Student: Which surface of the target does this antibody Fv cover?

Tutor: It covers a patch of strands, a helix face and neighboring loops on adenosylcobinamide kinase/adenosylcobinamide-phosphate guanylyltransferase from Bacillales. All structures and binding effects here are computed, not measured in a laboratory.

Student: These are the starting sequences, numbered sequentially along each chain rather than by an antibody scheme.

Target: MHIFFGGAHNGKREYVKRLLGEKEAEWIEAGGLEKLPHPRRGTVVLAGMESYLSKNHSVEEEAVSDVMRFVDAADRDSLVLIITDIGRGIVPVDAHERWLRDTCGRLNQRLFKKAGRITRIWYGLAEEIR

Starting antibody: VH: QVQLVQSGAEVKKPGASVKVSCKASGYTFTSYDIHWVRQAPGQGLEWMGYILPGFGLKKYNEKFKGKATMTSDTSASTAYMELSSLRSDDTAVYYCARISEPKITFAYWGQGTTVTVSS VL: DIVMTQSPSTLSASVGDRVTITCKASQSISKLLAWYQQKPGKAPKLLISDASKLQSGVPSRFSGSGSGTEFTLTISSLQPDDFATYFCQQYGNVLLTFGQGTKLEIK

Backbone model:
Amino acid sequence: MHIFFGGAHNGKREYVKRLLGEKEAEWIEAGGLEKLPHPRRGTVVLAGMESYLSKNHSVEEEAVSDVMRFVDAADRDSLVLIITDIGRGIVPVDAHERWLRDTCGRLNQRLFKKAGRITRIWYGLAEEIR
Amino acid sequence: QVQLVQSGAEVKKPGASVKVSCKASGYTFTSYDIHWVRQAPGQGLEWMGYILPGFGLKKYNEKFKGKATMTSDTSASTAYMELSSLRSDDTAVYYCARISEPKITFAYWGQGTTVTVSS
Amino acid sequence: DIVMTQSPSTLSASVGDRVTITCKASQSISKLLAWYQQKPGKAPKLLISDASKLQSGVPSRFSGSGSGTEFTLTISSLQPDDFATYFCQQYGNVLLTFGQGTKLEIK
Repeated sequence: MHIFFGGAHNGKREYVKRLLGEKEAEWIEAGGLEKLPHPRRGTVVLAGMESYLSKNHSVEEEAVSDVMRFVDAADRDSLVLIITDIGRGIVPVDAHERWLRDTCGRLNQRLFKKAGRITRIWYGLAEEIR
Repeated sequence: QVQLVQSGAEVKKPGASVKVSCKASGYTFTSYDIHWVRQAPGQGLEWMGYILPGFGLKKYNEKFKGKATMTSDTSASTAYMELSSLRSDDTAVYYCARISEPKITFAYWGQGTTVTVSS
Repeated sequence: DIVMTQSPSTLSASVGDRVTITCKASQSISKLLAWYQQKPGKAPKLLISDASKLQSGVPSRFSGSGSGTEFTLTISSLQPDDFATYFCQQYGNVLLTFGQGTKLEIK
């Protein structure tokens, strides 16, 4: 599993798209979905988990289980996750947004432990960490 | 607002170790990198590396691999840097600094910790 | 490593003068350059990011310019509070490097 991690609008999707080039991949933009689909065999790119969780969950344990079920079903050697760090900046006043920050933070820690590779996307830069 | 408060000055003998602390407040500790920068007497600034406490991510400047060990305690909102096998040329002021979003620049610095290594 | 070279190493000037400090990168860093001010016994203070973007609370007499390999910090009318050492920092890659510093001495 390869994670691409960084702040919002840092060009993560564009970097991954360029890296994959003409390679066949199932791109899943989760932000508009009510349910994560069963991943196909081969290269799968999952992005927008933060918007997906915000829309579809309010209990951390259920949110984590939902994402981990997808991860466990995918071909882990070919799975790509695009993760936005939403924990930066001013702490949200809204309780649901605060819950989302905390839930994504803990979920991301679990995902990072499972990742074989992590590339951090800085504003205009890519850093291979693992 | 954002504050980084470092541990006090240290005087050490060659071969000893030192652990410098950097206590963060005024923001979510696990959401931002803590970088370490050193300044030897009369010298410029030298980047040592960073830790992102919330994700356990670390990057060392190759020059300091084996010399420096960066850790954090998220329950105490504190980053640490341990220097091992100290030599006289490790004498410097050591700063912690928090990353400024979205660029790798530093708007927030600790006050610095002077480490003096002498026989 | 991207080597950052500042000039001059020391600069003496009077209150009211316009001063310019130059920073050269060993390879192109686009506009990914910051300027810091450091007073004796104090931590550095961020003045400018992205070569020219002034940080909040920094006086408008400070300005920056440049792109690629050559960058300048300008103080349009030197004040007594501007006595300090100035450093550039590149972030064109993740191995961050600083210039060696320019000491600004006020007559």

What happens with heavy-chain p.Tyr50Leu?

Tutor: Tyr50 hydrogen-bonds to target Arg120 and Glu127 and lies against both, as well as Trp122. Predicted binding is far weaker with leucine, so the starting design remains the running best. No reliable pose emerges, but leucine lacks both the hydroxyl and the broad ring, which probably explains the loss.

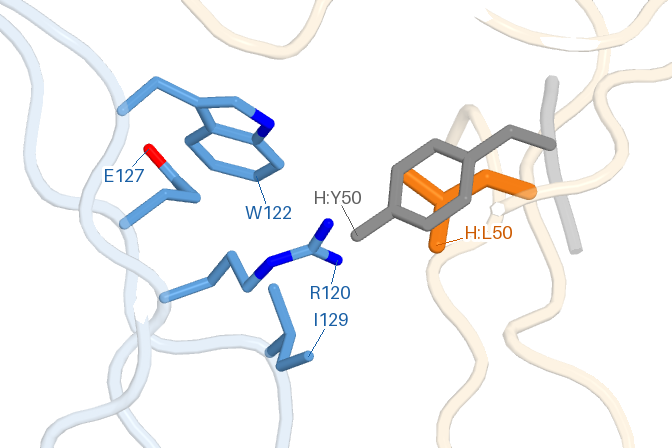
Heavy-chain p.Tyr50Leu is shown near target Arg120, Trp122 and Glu127, with the old side chain gray, the new one orange and target residues blue. Each close-up shows one of several predicted models, with close polar atoms joined by dashes; some don't hold up in repeat predictions, and the text doesn't count them.

Student: What about heavy-chain p.Ile104Pro + light-chain p.Leu32Arg?

Tutor: Ile104 rests on target Trp122, while Leu32 has no consistent contact. The pair comes out ahead in the prediction and becomes the running best. Pro104 touches target Trp122 and Tyr123, and Arg32 meets Tyr123 and hydrogen-bonds to its backbone. Among other shifts, heavy-chain Asp33 gains a salt bridge to target Arg88, and heavy-chain Thr28 loses its bond to target Arg101. Enclosing Tyr123 may help, though neither swap can be credited alone.

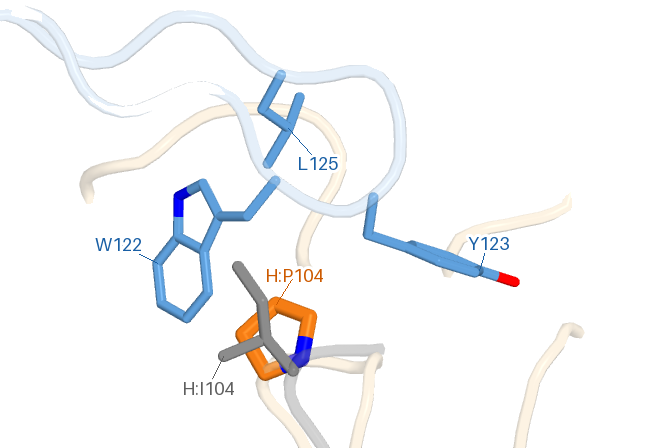
Heavy-chain p.Ile104Pro is shown with target Trp122, Tyr123 and Leu125.

Student: And heavy-chain p.Phe55Leu?

Tutor: Phe55 leans on Asn108 and Phe112 of the target helix. Predicted affinity is about the same, so phenylalanine stays. Leucine keeps those contacts and adds target Phe5 and Gln109, while the bridge from heavy-chain Asp33 to target Arg88 disappears. The changes may offset each other.

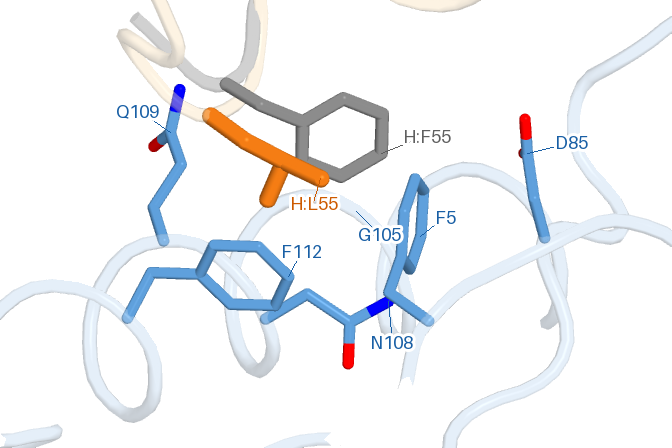
Heavy-chain p.Phe55Leu appears beside target Phe5, Asn108, Gln109 and Phe112.

Student: How does heavy-chain p.Leu57Gln + p.Lys103Leu fare?

Tutor: Leu57 sits among target Phe5, Phe112 and Ile129, and Lys103 lies against target Tyr123. This variant is predicted to diminish binding sharply and is set aside. Its contacts are too uncertain to describe. A polar amide probably suits that hydrophobic cluster poorly, but either swap could be responsible.

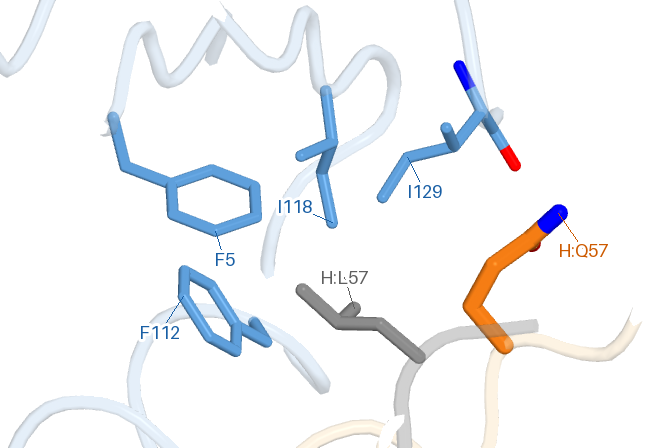
Heavy-chain p.Leu57Gln is drawn with target Phe5, Phe112, Ile118 and Ile129.

Student: What does heavy-chain p.Phe55Thr do?

Tutor: The ring being replaced touches target Asn108 and Phe112. The variant comes out roughly level in the prediction, leaving the running best unchanged. Threonine reaches only Phe112, while heavy-chain Tyr50 gains packing against target Arg120. In this background, the ring seems to add little.

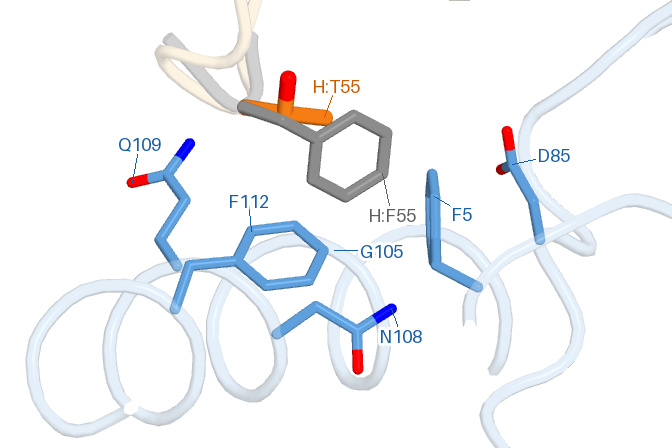
Heavy-chain p.Phe55Thr is shown near target Asn108, Gln109 and Phe112.

Student: And heavy-chain p.Ile99Asp?

Tutor: In the running best, Ile99 only grazes target Arg88 and Trp122. Predicted affinity is lower with aspartate, so isoleucine stays. There is no dependable pose to explain why, though partly burying a charge could cost more than a nearby arginine repays.

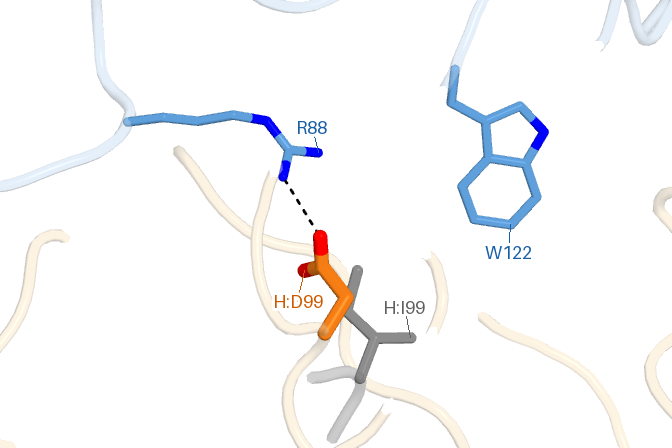
Heavy-chain p.Ile99Asp appears with target Arg88 and Trp122.

Student: What comes of heavy-chain p.Lys58Thr + light-chain p.Tyr91Trp?

Tutor: Lys58 brushes target Ile129, and Tyr91 rests against target Tyr123. Together the swaps are predicted to boost binding, and both are carried forward. Each keeps the same partner. Heavy-chain Tyr32 and Tyr50 gain packing with target Gly89 and Arg120 respectively, while light-chain Asp50 loses its hydrogen bond to Tyr123. The larger ring may seat the interface better, but its effect is not isolated.

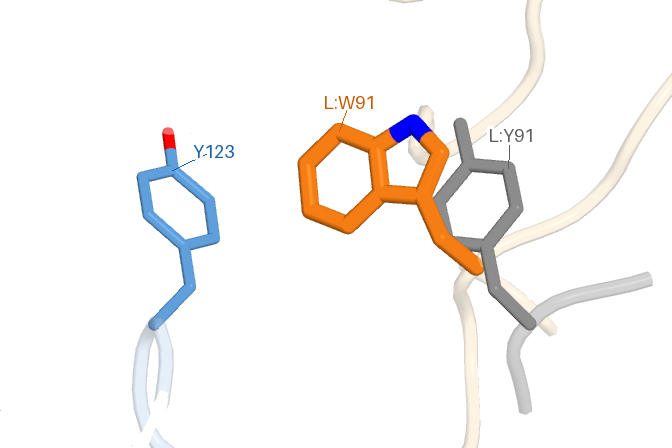
Light-chain p.Tyr91Trp is shown beside target Tyr123.

Student: How about heavy-chain p.Gly54Leu + p.Lys59Ile?

Tutor: The Gly54 backbone hydrogen-bonds to target Gln109. Lys59 lies along target Glu127 and Ile129 and bonds to the Glu128 backbone. This variant comes out behind in the prediction and is dropped. Leu54 keeps its bond, whereas Ile59 keeps only the packing. Losing lysine's charged, hydrogen-bonding tip is a plausible cause, though the leucine may contribute.

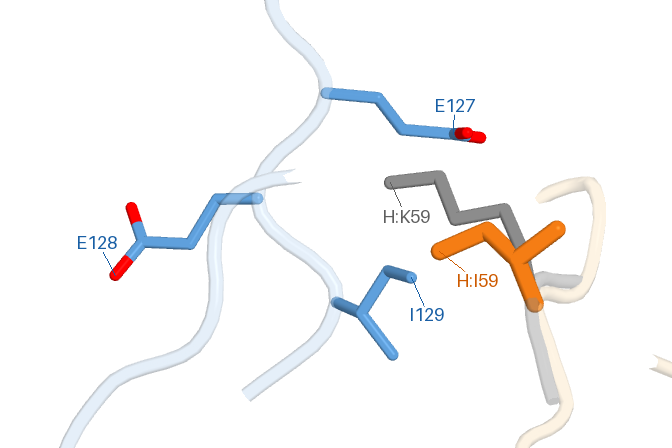
Heavy-chain p.Lys59Ile is drawn with target Glu127, Glu128 and Ile129.

Student: And heavy-chain p.Asp33Asn + p.Phe55Tyr?

Tutor: Asp33 forms salt bridges with target Arg88 and Arg120, and Phe55 now contacts target Phe5, Asn108, Gln109 and Phe112. Predicted binding is much weaker, so neither swap is kept. The complex cannot be placed with confidence. Neutral asparagine cannot form salt bridges, a likely penalty, and tyrosine's hydroxyl may also fit poorly.

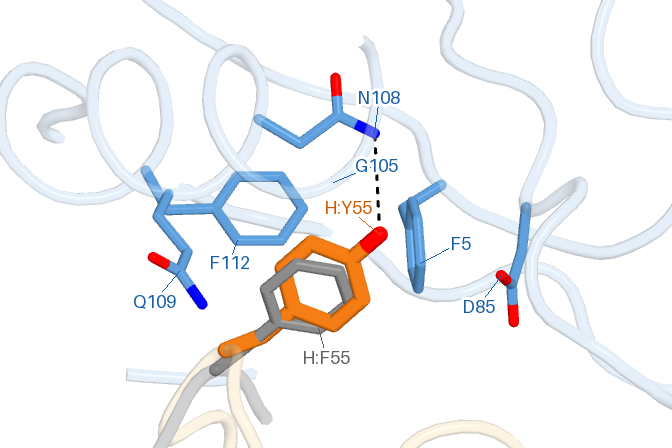
Heavy-chain p.Phe55Tyr appears near target Phe5, Asn108, Gln109 and Phe112.

Student: What happens with heavy-chain p.Leu52Ile?

Tutor: Leu52 lies against target Arg120. Predicted affinity is higher with isoleucine, making this the running best. Ile52 reaches target Phe5. Heavy-chain Ser31 gains packing and a backbone hydrogen bond with target Gly89, and heavy-chain Phe55 adds target Gly105, although heavy-chain Lys103 leaves target Tyr123. Branching closer to the backbone may fit better here and settle the adjacent loops.

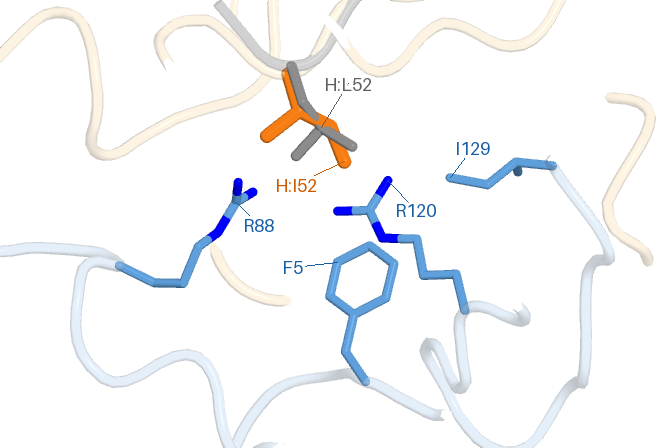
Heavy-chain p.Leu52Ile is shown with target Phe5, Arg88 and Arg120.

Student: And heavy-chain p.Asp33Glu?

Tutor: Asp33 pairs with target Arg88 and Arg120. Lengthening it is predicted to diminish binding, so aspartate remains. Glutamate keeps both bridges, but heavy-chain Ser31 loses its hold on target Gly89, and heavy-chain Pro102 loses a backbone hydrogen bond to target Trp122. The extra methylene probably displaces the surrounding loops.

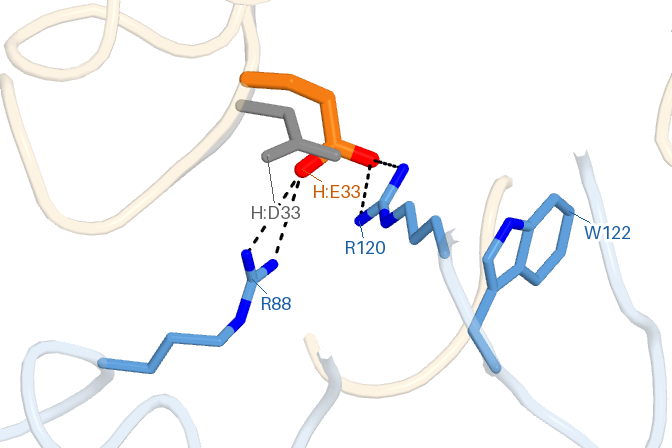
Heavy-chain p.Asp33Glu is drawn with target Arg88, Arg120 and Trp122.

Student: What about heavy-chain p.Asp33Glu + light-chain p.Gly92Asn?

Tutor: Asp33 bridges the same two arginines, and Gly92 hardly reaches target Leu125. The pair comes out far behind in the prediction and is discarded. Both bridges persist and Asn92 remains peripheral. Heavy-chain Ser31 again loses target Gly89, while target Tyr123 trades contact with heavy-chain Pro104 for Lys103. Since glutamate alone costs less, asparagine seems to add a penalty, perhaps because the loop needs glycine's flexibility.

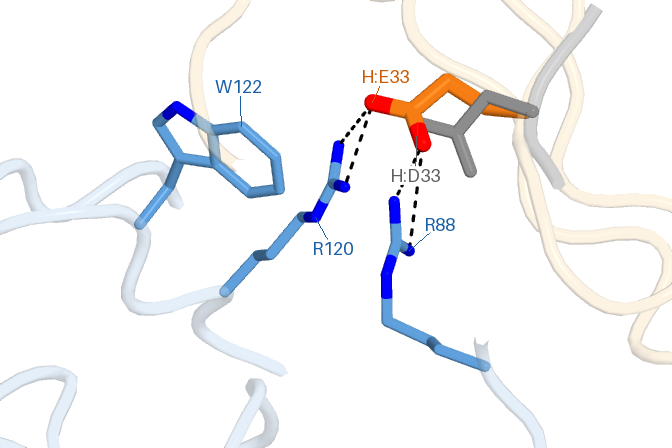
Heavy-chain p.Asp33Glu appears beside target Arg88, Arg120 and Trp122.

Student: How does heavy-chain p.Gly54Ile do?

Tutor: Gly54 bonds to target Gln109 through its backbone. Predicted binding is stronger with isoleucine, which joins the running best. That bond persists, and light-chain Trp91 and Asn93 lose contacts with target Tyr123, so the contacts do not explain the gain. A beta-branched residue might steady the loop.

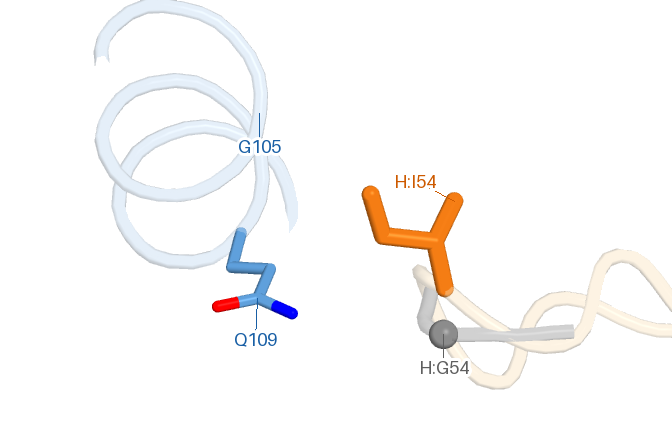
Heavy-chain p.Gly54Ile is shown near target Gly105 and Gln109.

Student: And heavy-chain p.Leu57Trp + light-chain p.Val94Tyr?

Tutor: Leu57 nestles among target Phe5, Phe112, Ile118 and Ile129, while Val94 touches target Leu125 and Glu127. Predicted affinity is far lower, and the running best stands. Trp57 loses Phe5, and Tyr94 exchanges Leu125 for target Trp122. Heavy-chain Tyr50 and Ile52 lose packing too, and heavy-chain Phe55 shifts from target Asn108 to Phe5. Extra bulk at either site may disturb the fit.

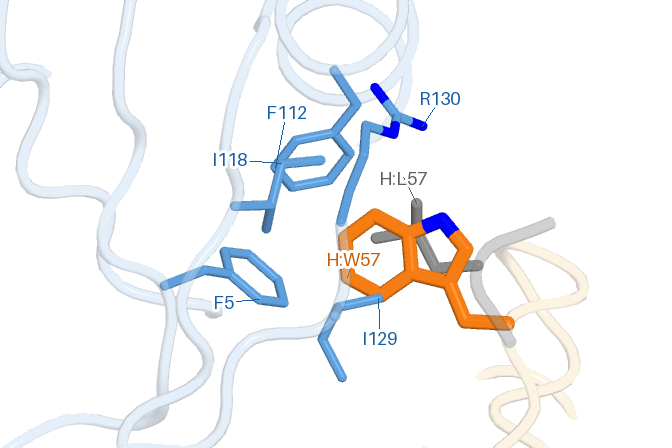
Heavy-chain p.Leu57Trp is drawn with target Phe5, Phe112, Ile118 and Ile129.

Student: What does heavy-chain p.Phe55Thr do in the current running best?

Tutor: Phe55 now spans target Gly105, Asn108, Gln109 and Phe112. This time predicted binding is much weaker, so phenylalanine is retained. Threonine again touches only Phe112, although light-chain Trp91 regains target Tyr123. The same swap is neutral in the earlier background, which suggests that the intervening swaps make the ring more important by seating it more broadly on the helix.

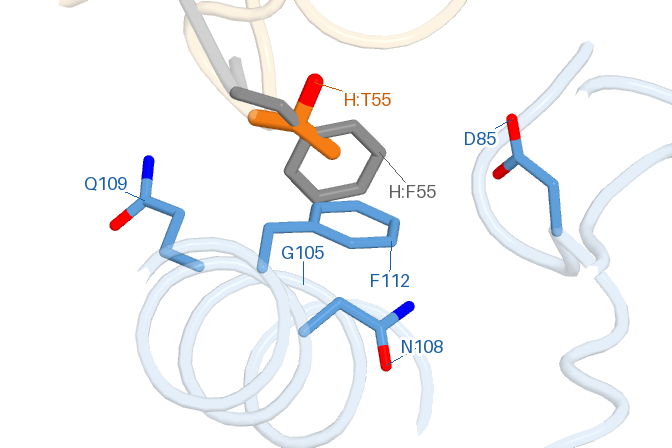
Heavy-chain p.Phe55Thr appears with target Gly105, Asn108, Gln109 and Phe112.

Student: Which design is best overall?

Tutor: It carries heavy-chain p.Leu52Ile + p.Gly54Ile + p.Lys58Thr + p.Ile104Pro and light-chain p.Leu32Arg + p.Tyr91Trp. It comes out far ahead of the start in the prediction, with a confidently modelled interface.

Best design: VH: QVQLVQSGAEVKKPGASVKVSCKASGYTFTSYDIHWVRQAPGQGLEWMGYIIPIFGLTKYNEKFKGKATMTSDTSASTAYMELSSLRSDDTAVYYCARISEPKPTFAYWGQGTTVTVSS VL: DIVMTQSPSTLSASVGDRVTITCKASQSISKRLAWYQQKPGKAPKLLISDASKLQSGVPSRFSGSGSGTEFTLTISSLQPDDFATYFCQQWGNVLLTFGQGTKLEIK

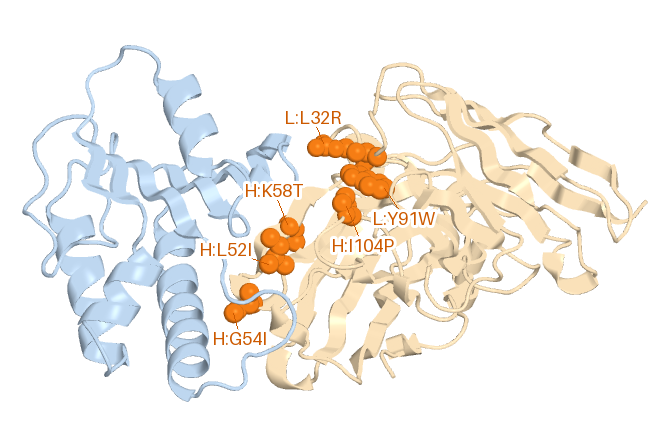
The whole complex shows the target in pale blue, the antibody in pale orange and side chains that differ from the start as orange spheres.

Student: So what does this target want from a binder?

Tutor: The predictions favor a short acid at heavy-chain 33, between target Arg88 and Arg120, and a tyrosine at heavy-chain 50 that bonds to target Arg120 and Glu127. Heavy-chain Lys59 appears to suit the acidic strand nearby.

The target's hydrophobic patch of Phe5, Phe112, Ile118 and Ile129, with the adjoining helix, favors closely fitting nonpolar residues: heavy-chain Ile52, Phe55 and Leu57, with Ile54 alongside. Around target Trp122 and Tyr123, the favored combination is heavy-chain Pro104 for packing and light-chain Arg32 for a hydrogen bond to the target backbone.

The predictions argue against leucine at heavy-chain 50, a longer acid at 33, aspartate at 99, and a small residue at 55 once the ring spans the helix. Paired swaps also caution, less directly, against neutralizing heavy-chain 33, making heavy-chain 57 polar or oversized, and replacing light-chain Gly92 with asparagine.